Engineer: What surface does the binder cover on this UmuC domain-containing protein from an Altiarchaeales archaeon?

Analyst: A largely hydrophobic patch of strands, flanked by loops and a helix carrying some polar and charged residues. Every structure and binding effect here comes from computation, not experiment.

Engineer: The target is: MEISNIGKSTGIKIDMGNANLLLIKADKGFIMCGYLDMETAEKLKDAACIVKGVKNFDDMLNGKIVKVTTNARELGIKEGMSGKDALKILEK

The starting minibinder is: SRRIDGIDARTLLIILLAQLKKELPKKGDKDVEELLERFEEALEEGDEREAIRLAEKILDMVDSDEVSAVRQFLKVAIEVWDDENS

The predicted pose of the binder on its target:
Amino acid sequence: MEISNIGKSTGIKIDMGNANLLLIKADKGFIMCGYLDMETAEKLKDAACIVKGVKNFDDMLNGKIVKVTTNARELGIKEGMSGKDALKILEK
Amino acid sequence: SRRIDGIDARTLLIILLAQLKKELPKKGDKDVEELLERFEEALEEGDEREAIRLAEKILDMVDSDEVSAVRQFLKVAIEVWDDENS
């Protein structure tokens, strides 16, 4: 497991063998890789969003959000937004 | 710069629950499905100790190489929780 500072936030990277589990945790919520499922995050009312096809944190920041929980949408995060812009919202 | 301080047990347990739902056989084992529901309820209630107990129970029941990475992740979640509650 690797833990890194990503601006004001924290990145977690775990080698799962077949893929990397990637997450960036901010004050108000988190960005997840497509390996994780949003159903749980939505049910727990977390502000979460997904970027697909990422291998590292830079890919997450440069990629585009493809799924957004209800609470993340209420913060202003939308599909098509860059991971970097979504993270700025989650860090507020 | 706060590396480990930026991660809390609740976040890791949410990830663990999502991963278990994705990787476990979804049919034929109603006991595992019930435990997953209880795990989710524990997180909704903020009872991280109970969530960990349930996760350990689920992983003992499935005893499969397919969840080996998830077992490692649970160990990390427990370590973070223990640190928070020391």
């Amino acid at each position: 497991m690797e833990i890194s500072n990503i601006g004001k936030s924290t990145g977690i990277k775990i080698d799962m063998g077949n893929a990397n589990l990637l997450l960036i945790k901010a004050d108000k919520g988190f960005i997840m890789c497509g390996y994780l499922d949003m159903e749980t995050a939505e049910k727990l009312k977390d502000a979460a969003c997904i970027v697909k096809g990422v291998k590292n944190f830079d890919d997450m920041l440069n990629g585009k959000i493809v799924k957004v929980t209800t609470n993340a949408r209420e913060l202003g995060i939308k599909e098509g937004m860059s991971g970097k812009d979504a993270l700025k919202i989650l860090e507020k | 710069s706060r590396r480990i301080d930026g991660i809390d047990a609740r976040t890791l347990l949410i990830i663990l629950l999502a991963q278990l739902k994705k990787e476990l056989p979804k049919k034929g084992d109603k006991d595992v499905e019930e435990l997953l529901e209880r795990f989710e309820e524990a997180l909704e209630e903020g009872d991280e100790r109970e969530a960990i107990r349930l996760a350990e129970k689920i992983l003992d029941m499935v005893d499969s190489d397919e969840v080996s990475a998830v077992r490692q992740f649970l160990k990390v979640a427990i370590e973070v929780w223990d640190d928070e509650n020391s």

Call the best design so far the template. The first mutant has Thr11Trp, Lys22Leu, Ala69Trp and Phe73Leu. The old residues touch target Lys25, Tyr35, Met16 and Ile14 respectively, and Lys22 also hydrogen-bonds to the Tyr35 backbone. What would you expect?

Analyst: Much weaker predicted binding, with no reliable placement on the target. Two tryptophans may crowd the interface, and leucine cannot make that hydrogen bond, but no single edit can be blamed.

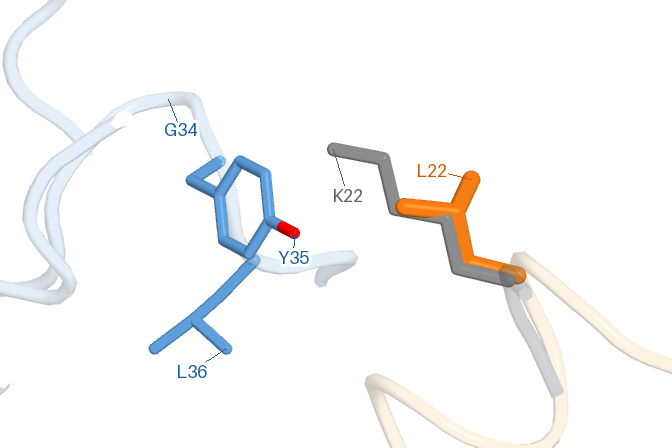
Lys22Leu, laid onto the earlier pose near target Tyr35, with the old side chain gray, the new orange and target residues blue. Only one of the repeated predictions is pictured each time, with dashes for its possible hydrogen bonds; the text counts only contacts that most of the models share.

Engineer: Glu44, in the binder's second helix, rests against target Leu44. How does Glu44Asp affect the favourability of binding?

Analyst: It goes down in the prediction, and the binder's position becomes uncertain. Aspartate keeps the charge but offers less hydrocarbon, which probably suits a leucine neighbour poorly.

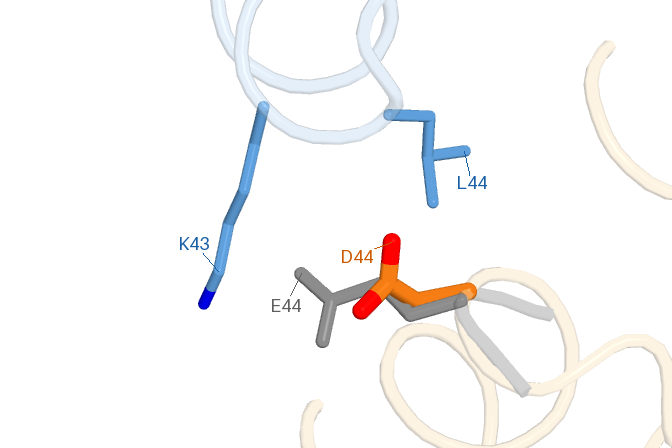
Glu44Asp beside target Lys43 and Leu44.

Engineer: Would Glu44Ile with Phe73Met strengthen the grip? Those replace the same contact with target Leu44 and the fourth helix's contact with target Ile14.

Analyst: Yes, predicted binding strengthens, and this becomes the template. Ile44 meets target Lys43 as well as Leu44, while Met73 still reaches target Ile14. A nonpolar side chain plausibly fits better beside leucine, though either edit could be responsible.

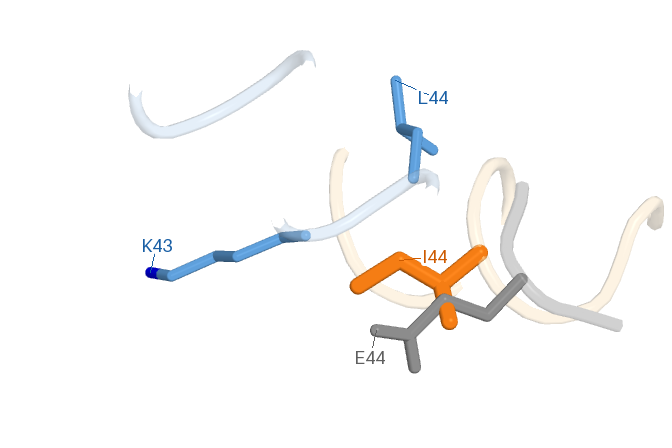
Glu44Ile beside target Lys43 and Leu44.

Engineer: In the binder's first helix, Arg10 forms a salt bridge with target Asp46, and Ile15 lies on target Leu21 and Leu23. Do Arg10Glu and Ile15Leu favour binding or disfavour it?

Analyst: The prediction disfavours the pair. Glu10 has no lasting contact, and Leu15 trades target Leu21 for Leu36. Putting an acid where an aspartate's partner was is a likely cost, but the leucine may contribute.

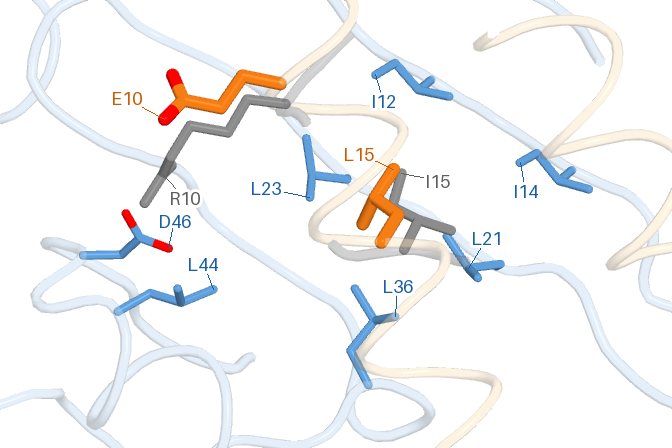
Arg10Glu and Ile15Leu with target Leu21, Leu23, Leu36 and Asp46.

Engineer: Binder Gly6, in a loop, grazes target Thr10 and Lys25, while Glu79 in the fourth helix has no regular partner. Is Gly6Phe with Glu79Arg an improvement?

Analyst: No, a predicted step backward. Neither new side chain settles against the target, so the contacts leave the loss unexplained.

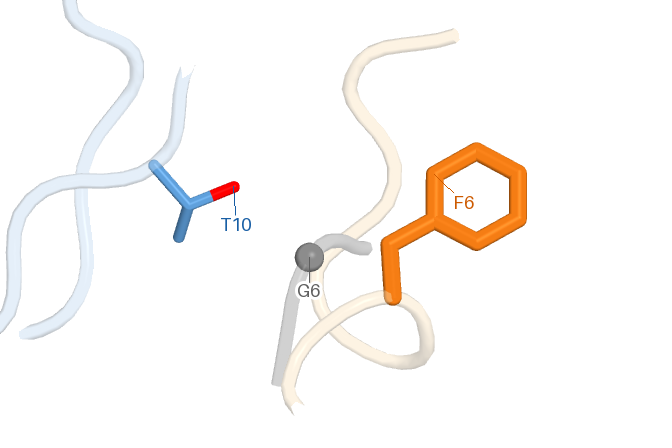
Gly6Phe near target Thr10.

Engineer: I need something at least as good as the template. Does Ile15Val with Val76His clear that bar? Ile15 touches target Leu21 and Leu23, and Val76 touches target Met1.

Analyst: Yes, it roughly matches in predicted binding, without replacing the template. Val15 retains only target Leu21, His76 still meets target Met1, and binder Gly6 gains a backbone hydrogen bond to target Thr10. A smaller hydrophobic residue seems tolerable at 15 in this combination.

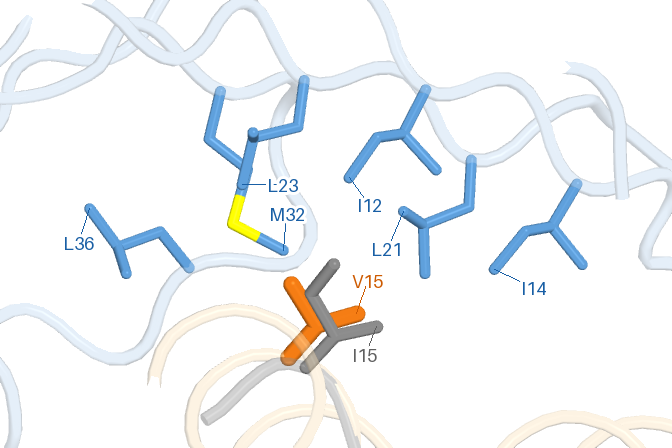
Ile15Val among target Leu21, Leu23 and Leu36.

Engineer: What would you expect from Ile15Gln with Glu40Asp? Ile15 has those same leucine partners, and binder Glu40 has a hydrogen bond to target Thr40 and a salt bridge to target Lys43.

Analyst: Far weaker predicted binding, with no dependable pose. A polar amide among leucines could be costly, and a shorter acid might miss its partners. This mutant cannot separate the two.

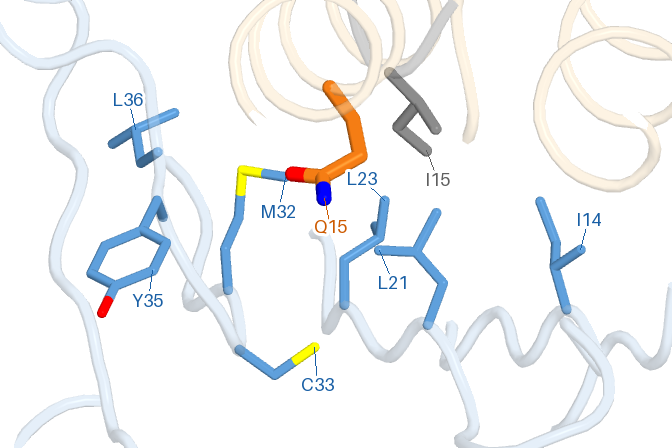
Ile15Gln among target Leu21, Leu23 and Met32.

Engineer: In the first helix, binder Ile14 touches target Leu44, and Lys22 leans on target Tyr35. How is favourability affected by Ile14Phe with Lys22Arg?

Analyst: It is predicted to go up, so both edits enter the template. Phe14 reaches target Leu23, Phe30, Met32, Leu36, Thr40, Ala41 and Leu44, while Arg22 stays on Tyr35. The ring appears to fill a hydrophobic pocket between the target's strands and helix, although its effect is not isolated from the arginine's.

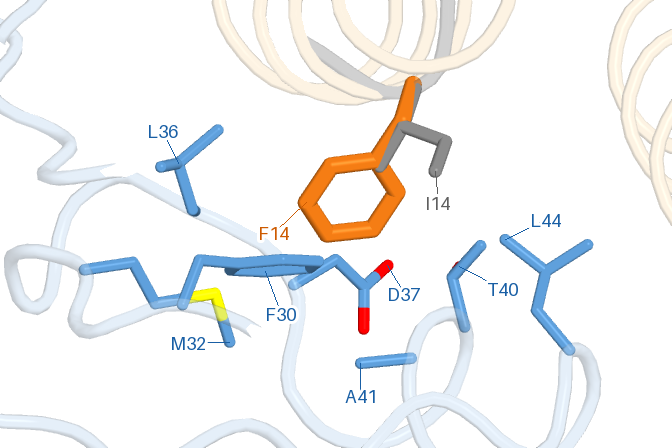
Ile14Phe amid target Phe30, Met32, Leu36 and Leu44.

Engineer: Arg22 now lies against target Tyr35. Would Arg22Tyr alone strengthen the grip?

Analyst: Yes, the modelled grip tightens, and Tyr22 is carried forward. It also lies against target Tyr35, perhaps offering that ring a broader, more rigid surface. Elsewhere, binder Asp5 gains a backbone hydrogen bond to target Thr10 and some hydrophobic contacts drop away, so the effect may not be purely local.

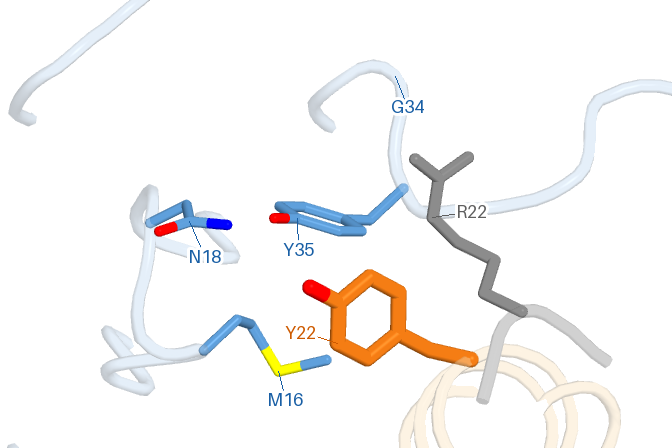
Arg22Tyr near target Met16 and Tyr35.

Engineer: Does Tyr22Ser, replacing that ring against target Tyr35, favour binding or disfavour it?

Analyst: Disfavours it, by the prediction. Serine only brushes target Met16 and Tyr35. The position seems to need enough side chain to cover the target's tyrosine.

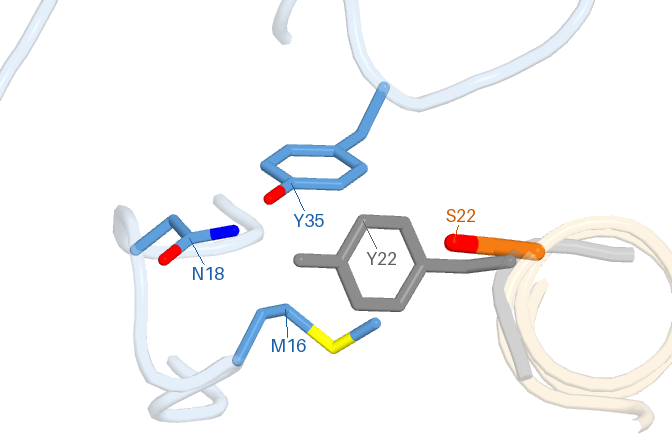
Tyr22Ser near target Met16 and Tyr35.

Engineer: Next come Arg10Leu, Phe14Gln, Gln19Arg and Ile44Asn. Arg10 bonds to target Asp46 and the Leu44 backbone, and Phe14 occupies the pocket. Gln19 touches target Ile14 and Met16, and Ile44 touches target Lys43 and Leu44. An improvement?

Analyst: No, a large predicted step backward, and the binder cannot be placed with confidence. The edits remove a salt bridge and put polar groups on hydrophobic surfaces. Any of these could hurt.

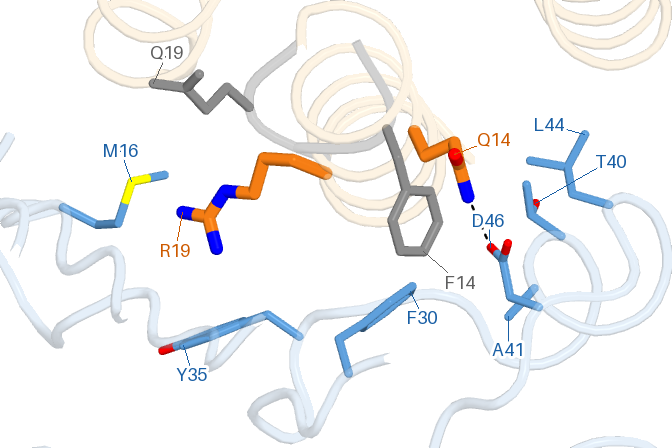
Phe14Gln and Gln19Arg with target Met16, Phe30, Tyr35 and Leu44.

Engineer: Gly6 still only skims target Thr10 and Lys25. Is Gly6His at least as good as the template?

Analyst: Yes, it is predicted to be about equal, so the template stays. His6 touches target Lys25, Ala26 and Asp27, and hydrogen-bonds to Asp27, Lys25 and the Lys8 backbone. Those bonds may merely replace bonds to water. More contacts need not mean a better design.

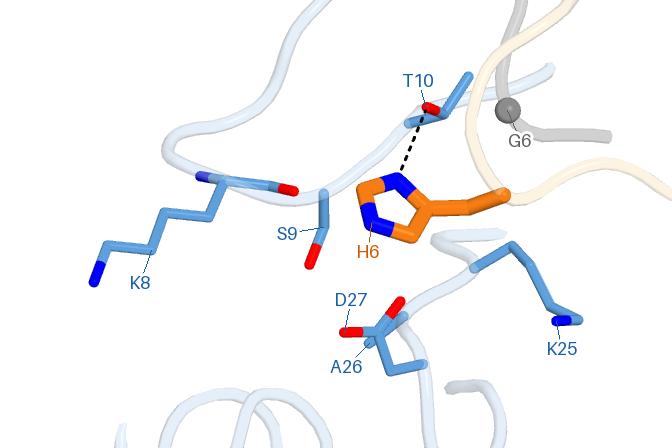
Gly6His near target Lys8, Lys25, Ala26 and Asp27.

Engineer: What would you expect of Arg10Lys with Ala18Ser? Arg10 holds target Asp46 and both touches and hydrogen-bonds to target Leu44. Ala18, in the same helix, sits on target Leu36.

Analyst: Weaker predicted binding. Lys10 keeps the salt bridge but loses target Leu44, while Ser18 keeps target Leu36 and adds a hydrogen bond to the Asp37 backbone. Arginine may supply more than charge, or a hydroxyl may sit poorly beside leucine.

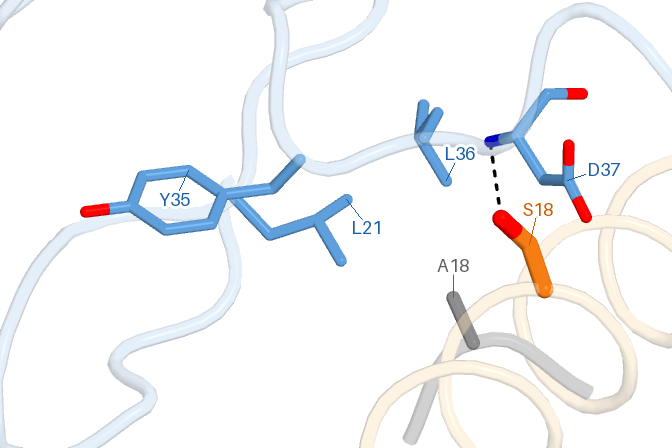
Ala18Ser near target Leu36 and Asp37.

Engineer: How is favourability affected by Gly6His together with Ala42Ser? The glycine has its faint contacts with target Thr10 and Lys25, and Ala42 in the second helix has no consistent partner.

Analyst: It is essentially unaffected in the prediction, and neither edit is kept. His6 again meets target Lys25, Ala26 and Asp27. Ser42 finds no partner and, judging from the histidine alone, changes little.

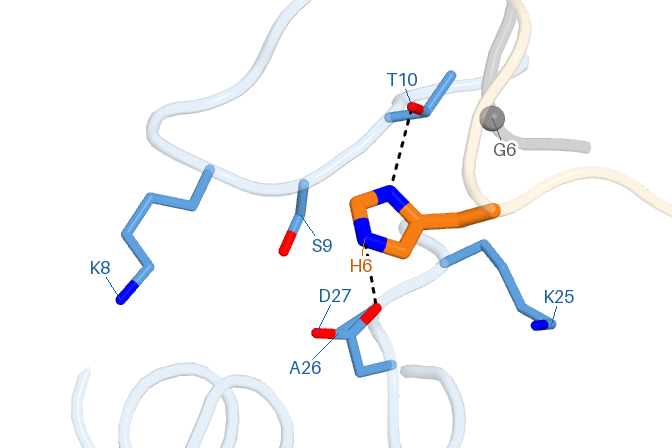
Gly6His beside target Lys25, Ala26 and Asp27.

Engineer: Binder Phe14 sits in the pocket, and binder Leu43 touches target Leu44. Would Phe14Trp with Leu43Phe strengthen the grip?

Analyst: No, the predicted grip weakens greatly. Both keep their partners, but binder Arg10 loses its hydrogen bond to target Leu44, Ile44 loses that leucine too, and Thr11 leaves target Leu23. One or both larger rings may be wedging their neighbours away.

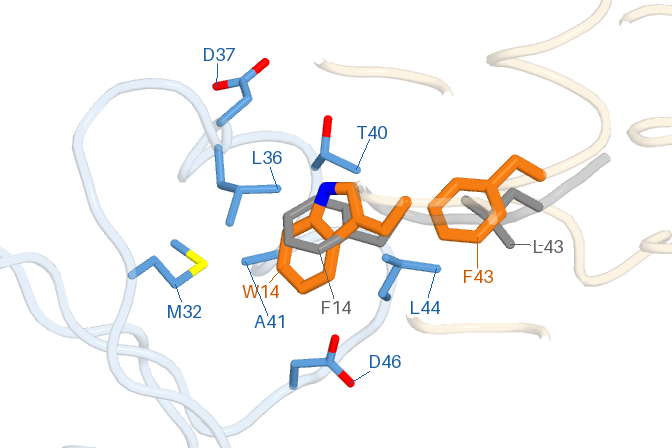
Phe14Trp and Leu43Phe with target Met32, Leu36, Thr40 and Leu44.

Engineer: Take Ile7Leu, Leu17Tyr, Gln19Met and Tyr22Arg. Ile7, in the loop, touches target Thr10, Ile12 and Lys25, and Leu17 just reaches target Thr40. Gln19 meets target Ile14 and Met16, and Tyr22 covers target Tyr35. Is binding favoured or disfavoured?

Analyst: Favoured in the prediction, and the template takes all four. Leu7 adds target Ile3, Tyr17 rests on target Thr40, and Met19 keeps glutamine's partners with a less polar side chain. Arg22 touches target Tyr35 and hydrogen-bonds to its backbone. Since tyrosine beat arginine on its own earlier, the gain may come from the other edits, or the best choice at 22 may depend on its neighbours.

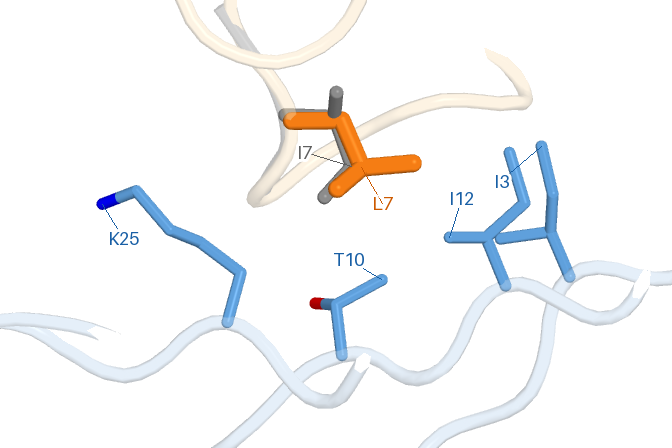
Ile7Leu among target Ile3, Thr10, Ile12 and Lys25.

Engineer: Binder Lys26, in a loop, has no steady partner. Glu40 touches and hydrogen-bonds to target Thr40 and pairs with target Lys43. Is Lys26Pro with Glu40His an improvement?

Analyst: No, predicted binding is roughly equal, and the template stands. Pro26 stays clear of the target, and His40 keeps the Thr40 contacts without the salt bridge. That bridge looks dispensable here, unless proline compensates.

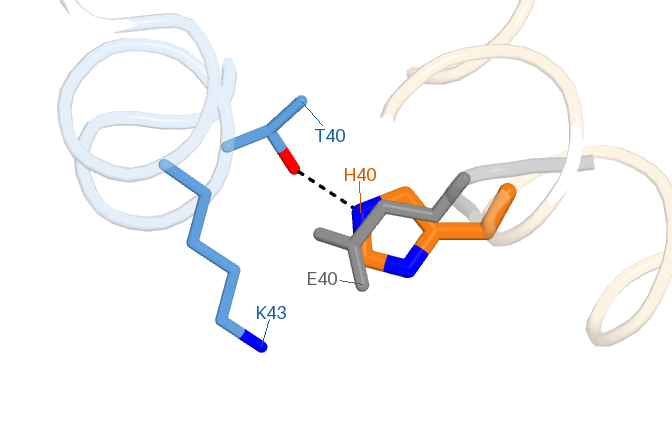
Glu40His beside target Thr40 and Lys43.

Engineer: Which design is best overall?

Analyst: The one carrying Ile7Leu, Ile14Phe, Leu17Tyr, Gln19Met, Lys22Arg, Glu44Ile and Phe73Met. Its interface is modelled with confidence, and its predicted binding is far better than the starting design's.

Its sequence is: SRRIDGLDARTLLFILYAMLKRELPKKGDKDVEELLERFEEALIEGDEREAIRLAEKILDMVDSDEVSAVRQMLKVAIEVWDDENS

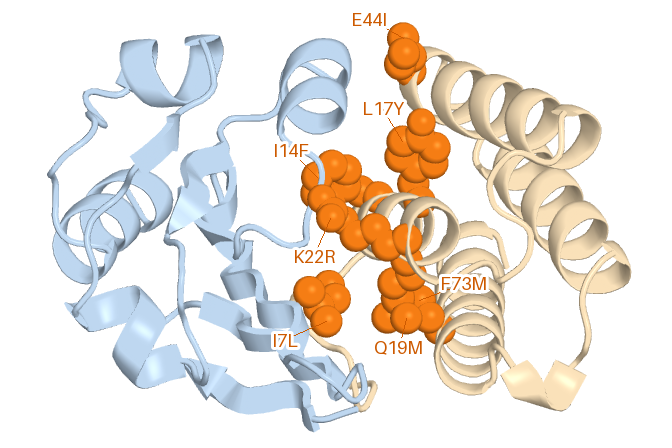
The final complex, with the target pale blue, the binder pale orange and side chains that differ from the start as orange spheres.

Engineer: So what does this target want from a binder?

Analyst: The predictions favour a hydrophobic centre, carried mainly by the binder's first helix. That means phenylalanine at binder position 14, in the pocket around target Phe30, Met32 and Leu36, and an aliphatic residue at 15 over target Leu21 and Leu23. Leu7, Tyr17, Met19 and Ile44 extend the coverage.

At the edges, they favour arginine at 10 for target Asp46 and the Leu44 backbone, and a large residue, tyrosine or arginine, at 22 against target Tyr35. Extra hydrogen bonds from position 6 bring no predicted gain.

They argue against serine at 22 and aspartate at 44. They also caution against glutamine at 14 or 15, replacing Arg10, and enlarging 14 and 43 together, though that evidence comes from combined edits.